Student: A lone aspartate sits among the mostly oily and aromatic residues of this site on a bdelloid rotifer protein-disulfide reductase. What suits such a surface?

Target: MAGVAKLFDGHILDKSNRNVDLNHEKYQGKAIGLYFSAHWCPPCRGFTPILVDFYNKYGSEKNLEIIFISSDNDEESFNEYYQEMPWLTLDFKEREISS

Starting nanobody, numbered sequentially like the target: QVQLVESGGGSVQPGESLRLSCQASGRGSDIASMAWYRQAPGKQRELVARILFSGKPEYGDSAWGRFTISRDNTRNTVYLQMTSLNVEDTAVYYCNGIAIFFNGGLGMEMYWGRGTQVTVSS

Co-folded model of the target and the binder:
């Protein structure tokens, strides 16, 4: 699990669009959840706010970090959807390559 | 595995109250969302109320002002307090839960109870 997340190291951004070093001390011992989702997916859009509530209550105090992996077709859709999320994301250019 | 078991249904007269319970077993503390849906004869299943892990509630149109959802995380149980019942509330009430798990990625799994009948008639 942690090893898969490290394949994207150097390409993970925070909400301020800054690169995140997953080797930093504050991520040590954290469970990393990869959230594959897209704005064009109606069931996904229904689940995201439930996951946000869970993350805000559980994740910050229970050693969980989430990384959004977008399957959106364009950056505008990605940006609109990511505004609803409080966690980290894979850089959109990397999502385009992986899709 | 998560199993949801409803109780508290029954027959009542208009204006009376009922309290439904749904107990989750197997993964109760990891359930991000618990909800009540209902399905009346000839109608589609509709959301009555939902409560998130934080305790934040959401109510469907049918519940407005009359029903209260709550959860007890120590008992892994969700409750629906129904007051001022009328004939239109006659339905099978289903418990729904959304569990979060980590297995090769973040996933969600939805569970349904078998339902409990609520009948309102004079």
């Amino acid at each position: 699990m942690a090893g898969v997340a490290k394949l994207f190291d150097g390409h993970i951004l925070d909400k301020s669009n800054r690169n995140v070093d997953l080797n930093h001390e504050k991520y040590q011992g954290k469970a990393i959840g990869l959230y594959f989702s897209a704005h064009w997916c109606p069931p996904c859009r229904g689940f995201t706010p439930i996951l946000v509530d869970f993350y805000n209550k559980y994740g910050s105090e229970k050693n969980l970090e989430i990384i959004f992996i977008s399957s959106d077709n364009d950056e505008e859709s990605f940006n609109e959807y990511y505004q609803e999320m409080p966690w980290l994301t894979l850089d959109f250019k990397e999502r385009e390559i992986s899709s | 595995q998560v199993q949801l078991v409803e109780s508290g249904g029954g027959s009542v007269q208009p204006g009376e109250s009922l309290r439904l319970s749904c107990q989750a077993s197997g993964r109760g503390s990891d359930i991000a969302s618990m909800a009540w849906y209902r399905q009346a004869p000839g109608k589609q299943r509709e959301l009555v109320a939902r409560i998130l892990f934080s305790g934040k509630p959401e109510y469907g149109d049918s519940a407005w002002g009359r029903f209260t959802i709550s959860r007890d995380n120590t008992r892994n149980t969700v409750y629906l307090q129904m007051t001022s019942l009328n004939v239109e509330d006659t339905a099978v009430y289903y418990c729904n839960g959304i569990a979060i798990f980590f297995n090769g990625g973040l996933g969600m799994e939805m569970y349904w109870g078998r339902g409990t009948q609520v009948t309102v008639s004079s």

Tutor: That is the target's Asp53. Every structure and binding effect here comes from calculation, not experiment.

Student: In the first trial, do binder mutations F53S, F102E and L106G bring gain, loss or no change?

Tutor: A large predicted loss, with no reliable pose. Binder Phe53 originally rests on target Phe54 and Lys57, Phe102 on Gly33 and Leu64, and Leu106 on Gly33, Tyr35, Leu51 and Ile66. Stripping so much hydrophobic surface probably hurts. The start remains the running best.

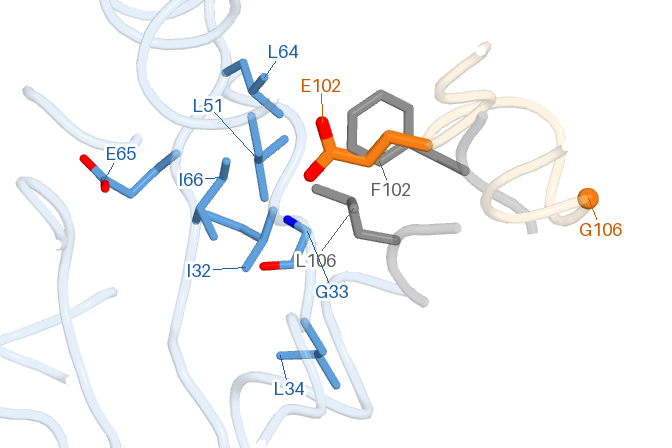
L106G and F102E overlaid on the earlier pose near target Leu51, Leu64 and Ile66, with old side chains gray, new ones orange and target residues blue. In every panel, a dashed line is a polar contact in that particular model; the description keeps to bonds found in a majority of the models.

Student: Are L52S, I100V and G104N favourable or unfavourable?

Tutor: Unfavourable, as modelled. In the binder's CDR2, Ser52 trades leucine's packing on target Ile50 and Asp53 for a hydrogen bond to Asp53. In CDR3, Val100 loses target Phe54, and Asn104 finds no steady partner. The bond apparently cannot repay the lost packing.

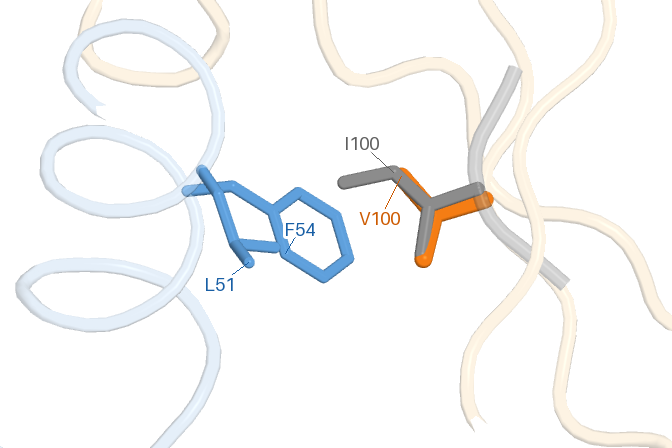
I100V beside target Leu51 and Phe54.

Student: Do L52I, K56Q and F102Y strengthen, weaken or preserve binding?

Tutor: They weaken it greatly, by this estimate. Binder Lys56 only grazes target Asp53. Branching at binder position 52 or a hydroxyl near target Leu64 might fit poorly, but without a trustworthy pose the cause is unclear.

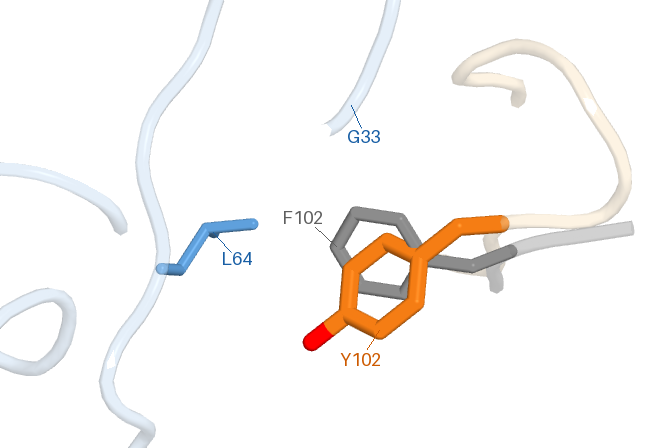
F102Y near target Gly33 and Leu64.

Student: What happens with N103F, L106A and M108L?

Tutor: Predicted binding gets weaker. Binder Ala106 keeps its backbone hydrogen bond to target Leu34 but loses Leu51 and Ile66, plausibly leaving a hollow, although binder Ile100 now reaches Leu51. Binder Leu108 meets target Phe47 as methionine does, and position 103 stays unengaged.

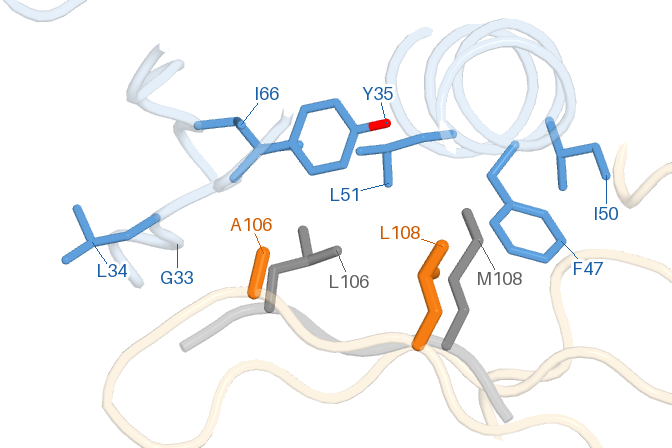
L106A and M108L near target Tyr35, Phe47, Leu51 and Ile66.

Student: Do D30Y, F53L and S54Y weaken or strengthen the grip?

Tutor: They weaken it sharply in the prediction, leaving the placement uncertain. Binder Asp30, in CDR1, only brushes target Phe54, but binder Ser54 hydrogen-bonds to target Asp53 through backbone and side chain. Tyrosine may be too long to do likewise.

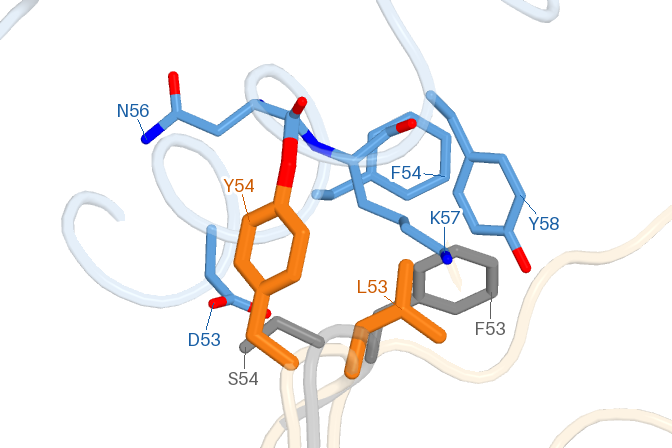
F53L and S54Y near target Asp53, Phe54 and Lys57.

Student: Do F53Y, S54L and G105D hold the target more firmly than the running best?

Tutor: No, less firmly, by calculation, with no dependable pose. Binder Leu54 lacks a hydroxyl for target Asp53, Tyr53 adds one near target Phe54, and Asp105 brings charge near target Leu34. Any could contribute.

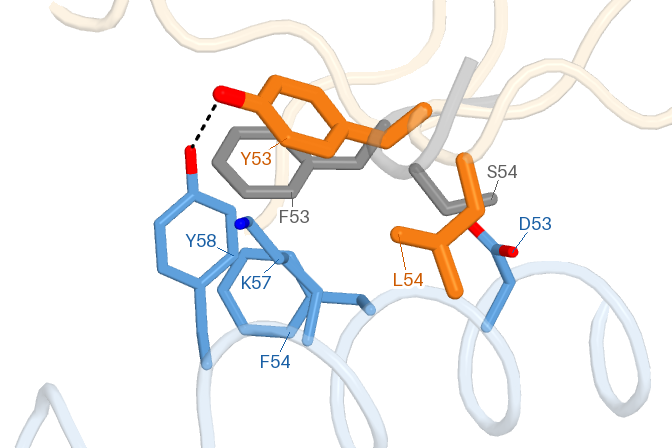
F53Y and S54L near target Asp53, Phe54 and Tyr58.

Student: Gain, loss or no change from S54K, I98V and N103V?

Tutor: A large computed loss, with the pose unresolved. Binder Lys54 could in principle pair with target Asp53, but serine's short reach may matter more than charge. The mutations also shorten binder Ile98, which leans on target Phe47.

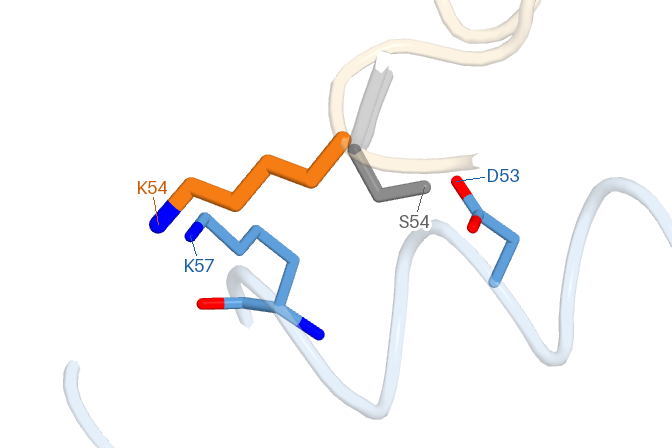
S54K overlaid on the earlier pose beside target Asp53 and Lys57.

Student: Are F53N, I100F and M108W favourable?

Tutor: Unfavourable, the prediction says. Binder Phe100 spreads beyond target Phe54 to Phe47, Ile50 and Leu51, and Trp108 keeps Phe47. But binder Asn53 gives up its packing and shifts its backbone bond from target Asp53 to Lys57, while binder Leu106 loses Ile66. Extra bulk need not fit better.

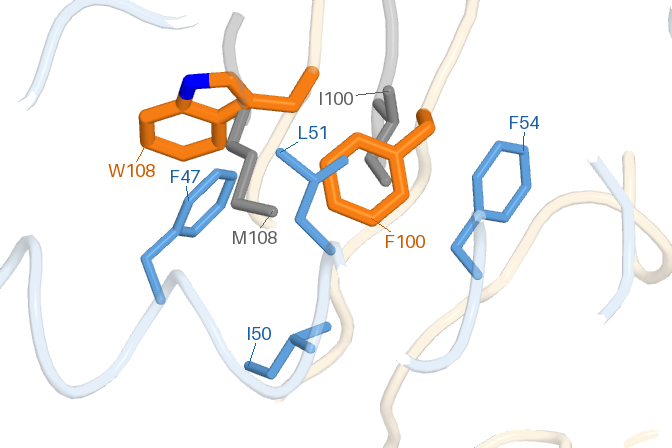
I100F and M108W against target Phe47, Ile50, Leu51 and Phe54.

Student: What is your estimate for I100V, L106I and M108Y?

Tutor: They strengthen predicted binding and become the running best. Binder Ile106 keeps leucine's contacts and adds packing on target Leu34. Binder Val100 moves from target Phe54 to Phe47, where Tyr108 also lies. A snugger hydrophobic fit is plausible, though the credit cannot be divided.

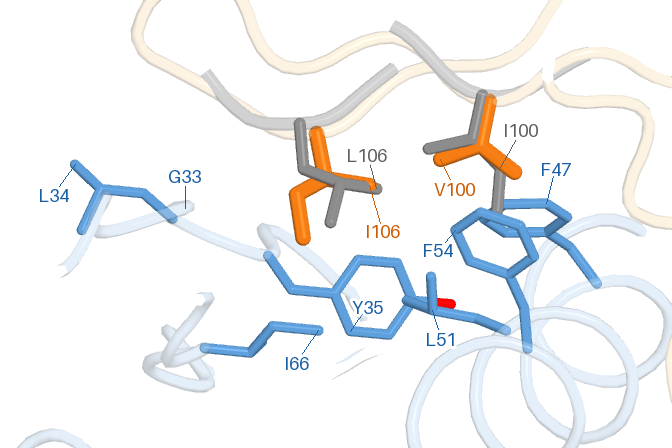
L106I and I100V near target Leu34, Tyr35, Phe47 and Phe54.

Student: Building on that, what happens with A32M, L52K and I106V?

Tutor: Modelled binding weakens. Binder Met32 extends beyond target Phe54 to Ile50 and Asp53, but Lys52 only packs on Asp53, forming no salt bridge. Binder Val106 touches target Phe47 but loses packing on Leu34 and Ile66. Binder Phe53 also loses its Asp53 bond and Phe54 contact, suggesting a displaced CDR2.

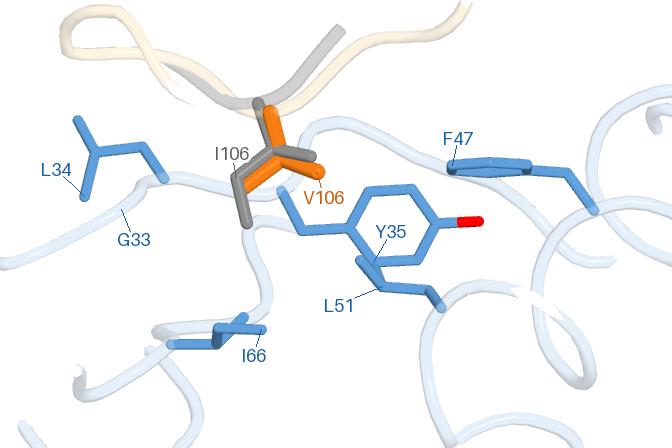
I106V near target Leu34, Phe47 and Ile66.

Student: How do L52F, F53W, F102S and I106M affect the grip?

Tutor: They are expected to weaken it. Binder Phe52 adds target Ile50, and Trp53 keeps phenylalanine's partners. However, binder Ser102 abandons target Phe54 and Leu64, and Met106 loses Leu51 and Ile66. The lost CDR3 packing likely dominates.

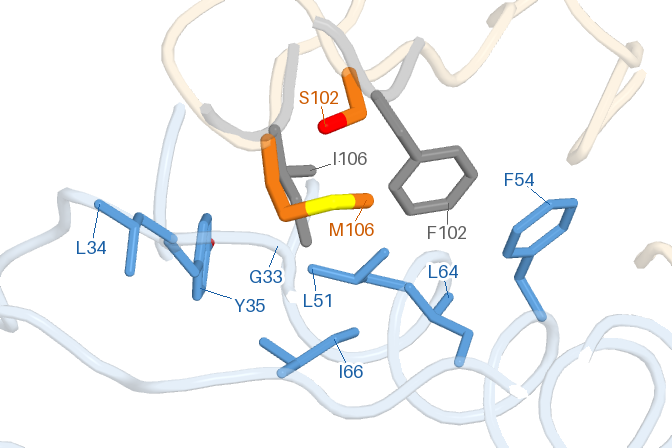
I106M and F102S near target Leu51, Phe54, Leu64 and Ile66.

Student: Do D30G, S33W and Y108F bind more firmly than the running best?

Tutor: No, far less firmly in the model, with no convincing pose. Binder Ser33 sits against target Ile50, where tryptophan may not fit. Binder Gly30 has no side chain for target Phe54, and Phe108 drops a hydroxyl near Phe47.

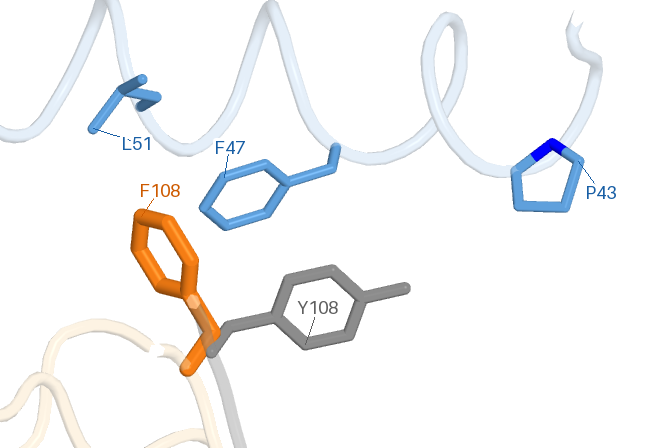
Y108F overlaid on the earlier pose near target Pro43 and Phe47.

Student: Gain, loss or no change from L52R, F53L and G104L?

Tutor: A predicted loss. Binder Arg52 touches target Pro49 and forms a salt bridge with Asp53, but binder Ser54 loses its backbone bond there, as does position 53. Binder Asp30 and Ala32 leave target Phe54, and Leu104 merely skims Leu34 and Phe36. The ion pair seems a poor exchange.

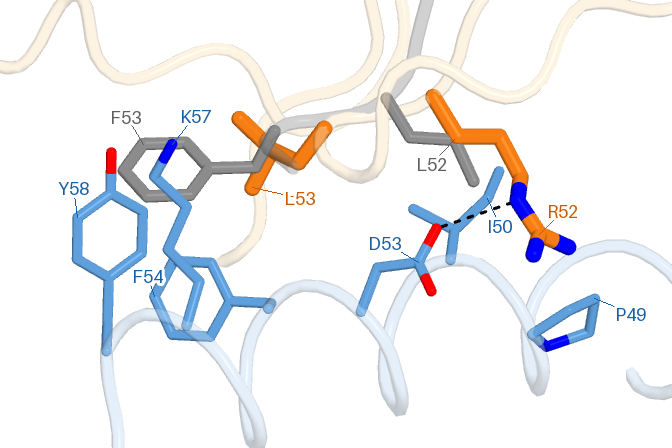
F53L and L52R near target Pro49, Asp53 and Phe54.

Student: Are D30Y, L52D and Y108R favourable or unfavourable?

Tutor: Unfavourable, as computed. Binder Asp52 puts negative charge beside target Asp53, a likely repulsion. Binder Tyr30 still meets target Phe54, and Arg108 still meets Phe47, though with a charged group replacing a ring.

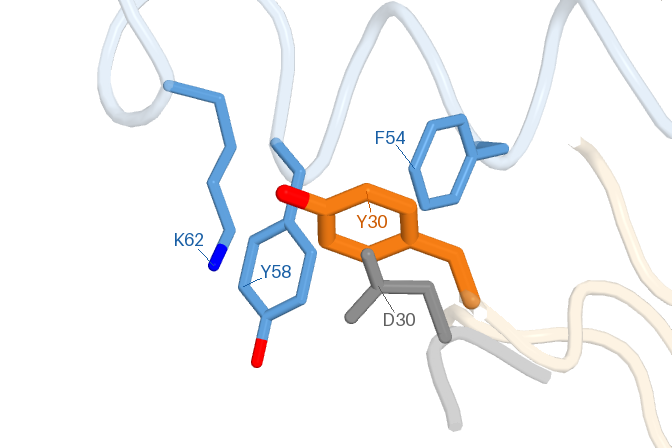
D30Y near target Phe54, Tyr58 and Lys62.

Student: Do I31L, F53L and F102L strengthen, weaken or preserve binding?

Tutor: They strengthen it, by this estimate, and carry forward. Binder Leu53 keeps the Asp53 backbone bond and packing on target Lys57 and Tyr58, while Leu102 keeps Leu64. Both release target Phe54, as does binder Asp30, but binder Val100 gains Phe54 and Leu51. Binder position 31 stays unengaged. Smaller side chains may let CDR3 settle, though the contacts don't clearly explain the gain.

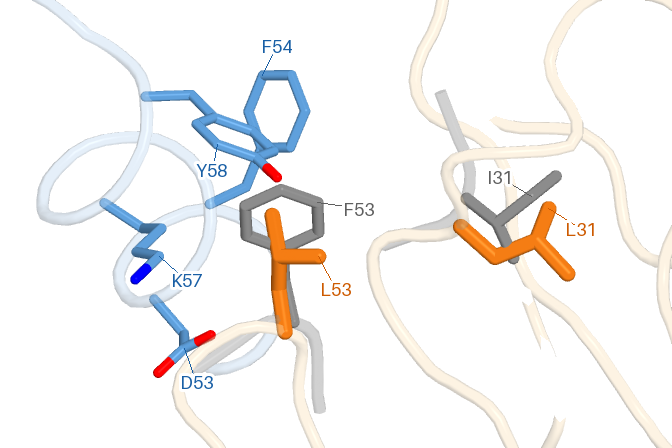
F53L and I31L, with target Asp53, Phe54, Lys57 and Tyr58.

Student: What happens with P57A, N103G, G104D and G105I?

Tutor: Predicted binding improves, giving a new running best. Binder Asp104, replacing an unengaged glycine, packs on target Val4 and bonds backbone to backbone with Leu34. Binder Ile105 reaches target Phe36, Gly103 grazes Ile32 and Gly33, and Ala57 stays clear. Binder Leu102 gains target Phe54, while Ile106 loses Phe47 and Ile66. Closer pairing with the target's strand probably helps.

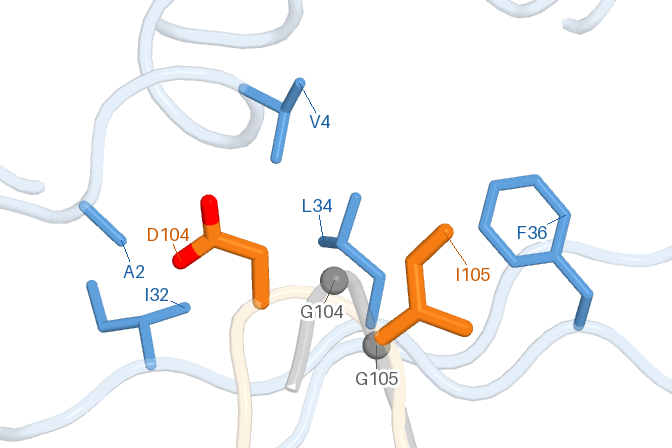
G104D and G105I near target Val4, Leu34 and Phe36.

Student: Which design is best overall?

Tutor: That one, predicted to bind far better than the start, with a confidently modelled interface.

Final nanobody: QVQLVESGGGSVQPGESLRLSCQASGRGSDLASMAWYRQAPGKQRELVARILLSGKAEYGDSAWGRFTISRDNTRNTVYLQMTSLNVEDTAVYYCNGIAVFLGDIIGYEMYWGRGTQVTVSS

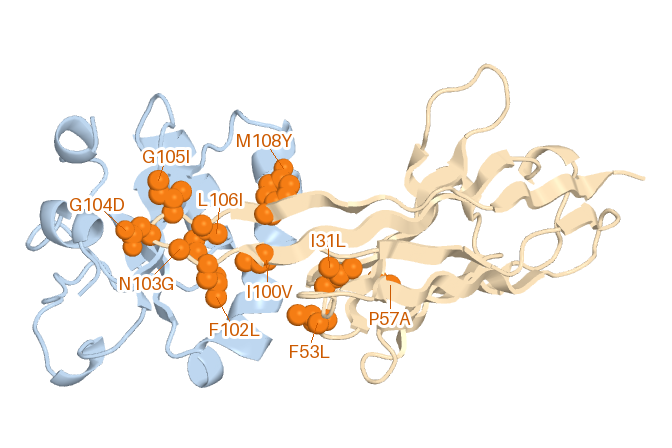
The final complex, target pale blue and binder pale orange, with side chains that differ from the start as orange spheres.

Student: So what does this target want?

Tutor: The predictions favor a CDR3 that pairs with the backbone of target Leu34 through binder positions 104 and 106, with hydrophobic side chains around it: Ile106 on target Tyr35 and Leu51, Ile105 on Phe36, Leu102 on Phe54 and Leu64, and Ile98, Val100 and Tyr108 on Phe47. At target Asp53, they favor hydrogen bonds from binder Ser54 and the backbone of Leu53, with Leu52 packed alongside. They disfavor bulk at binder positions 33 and 54, charge at 52, polar residues at 102 and shrinking 106. Since mutations always come in groups, each preference is an inference.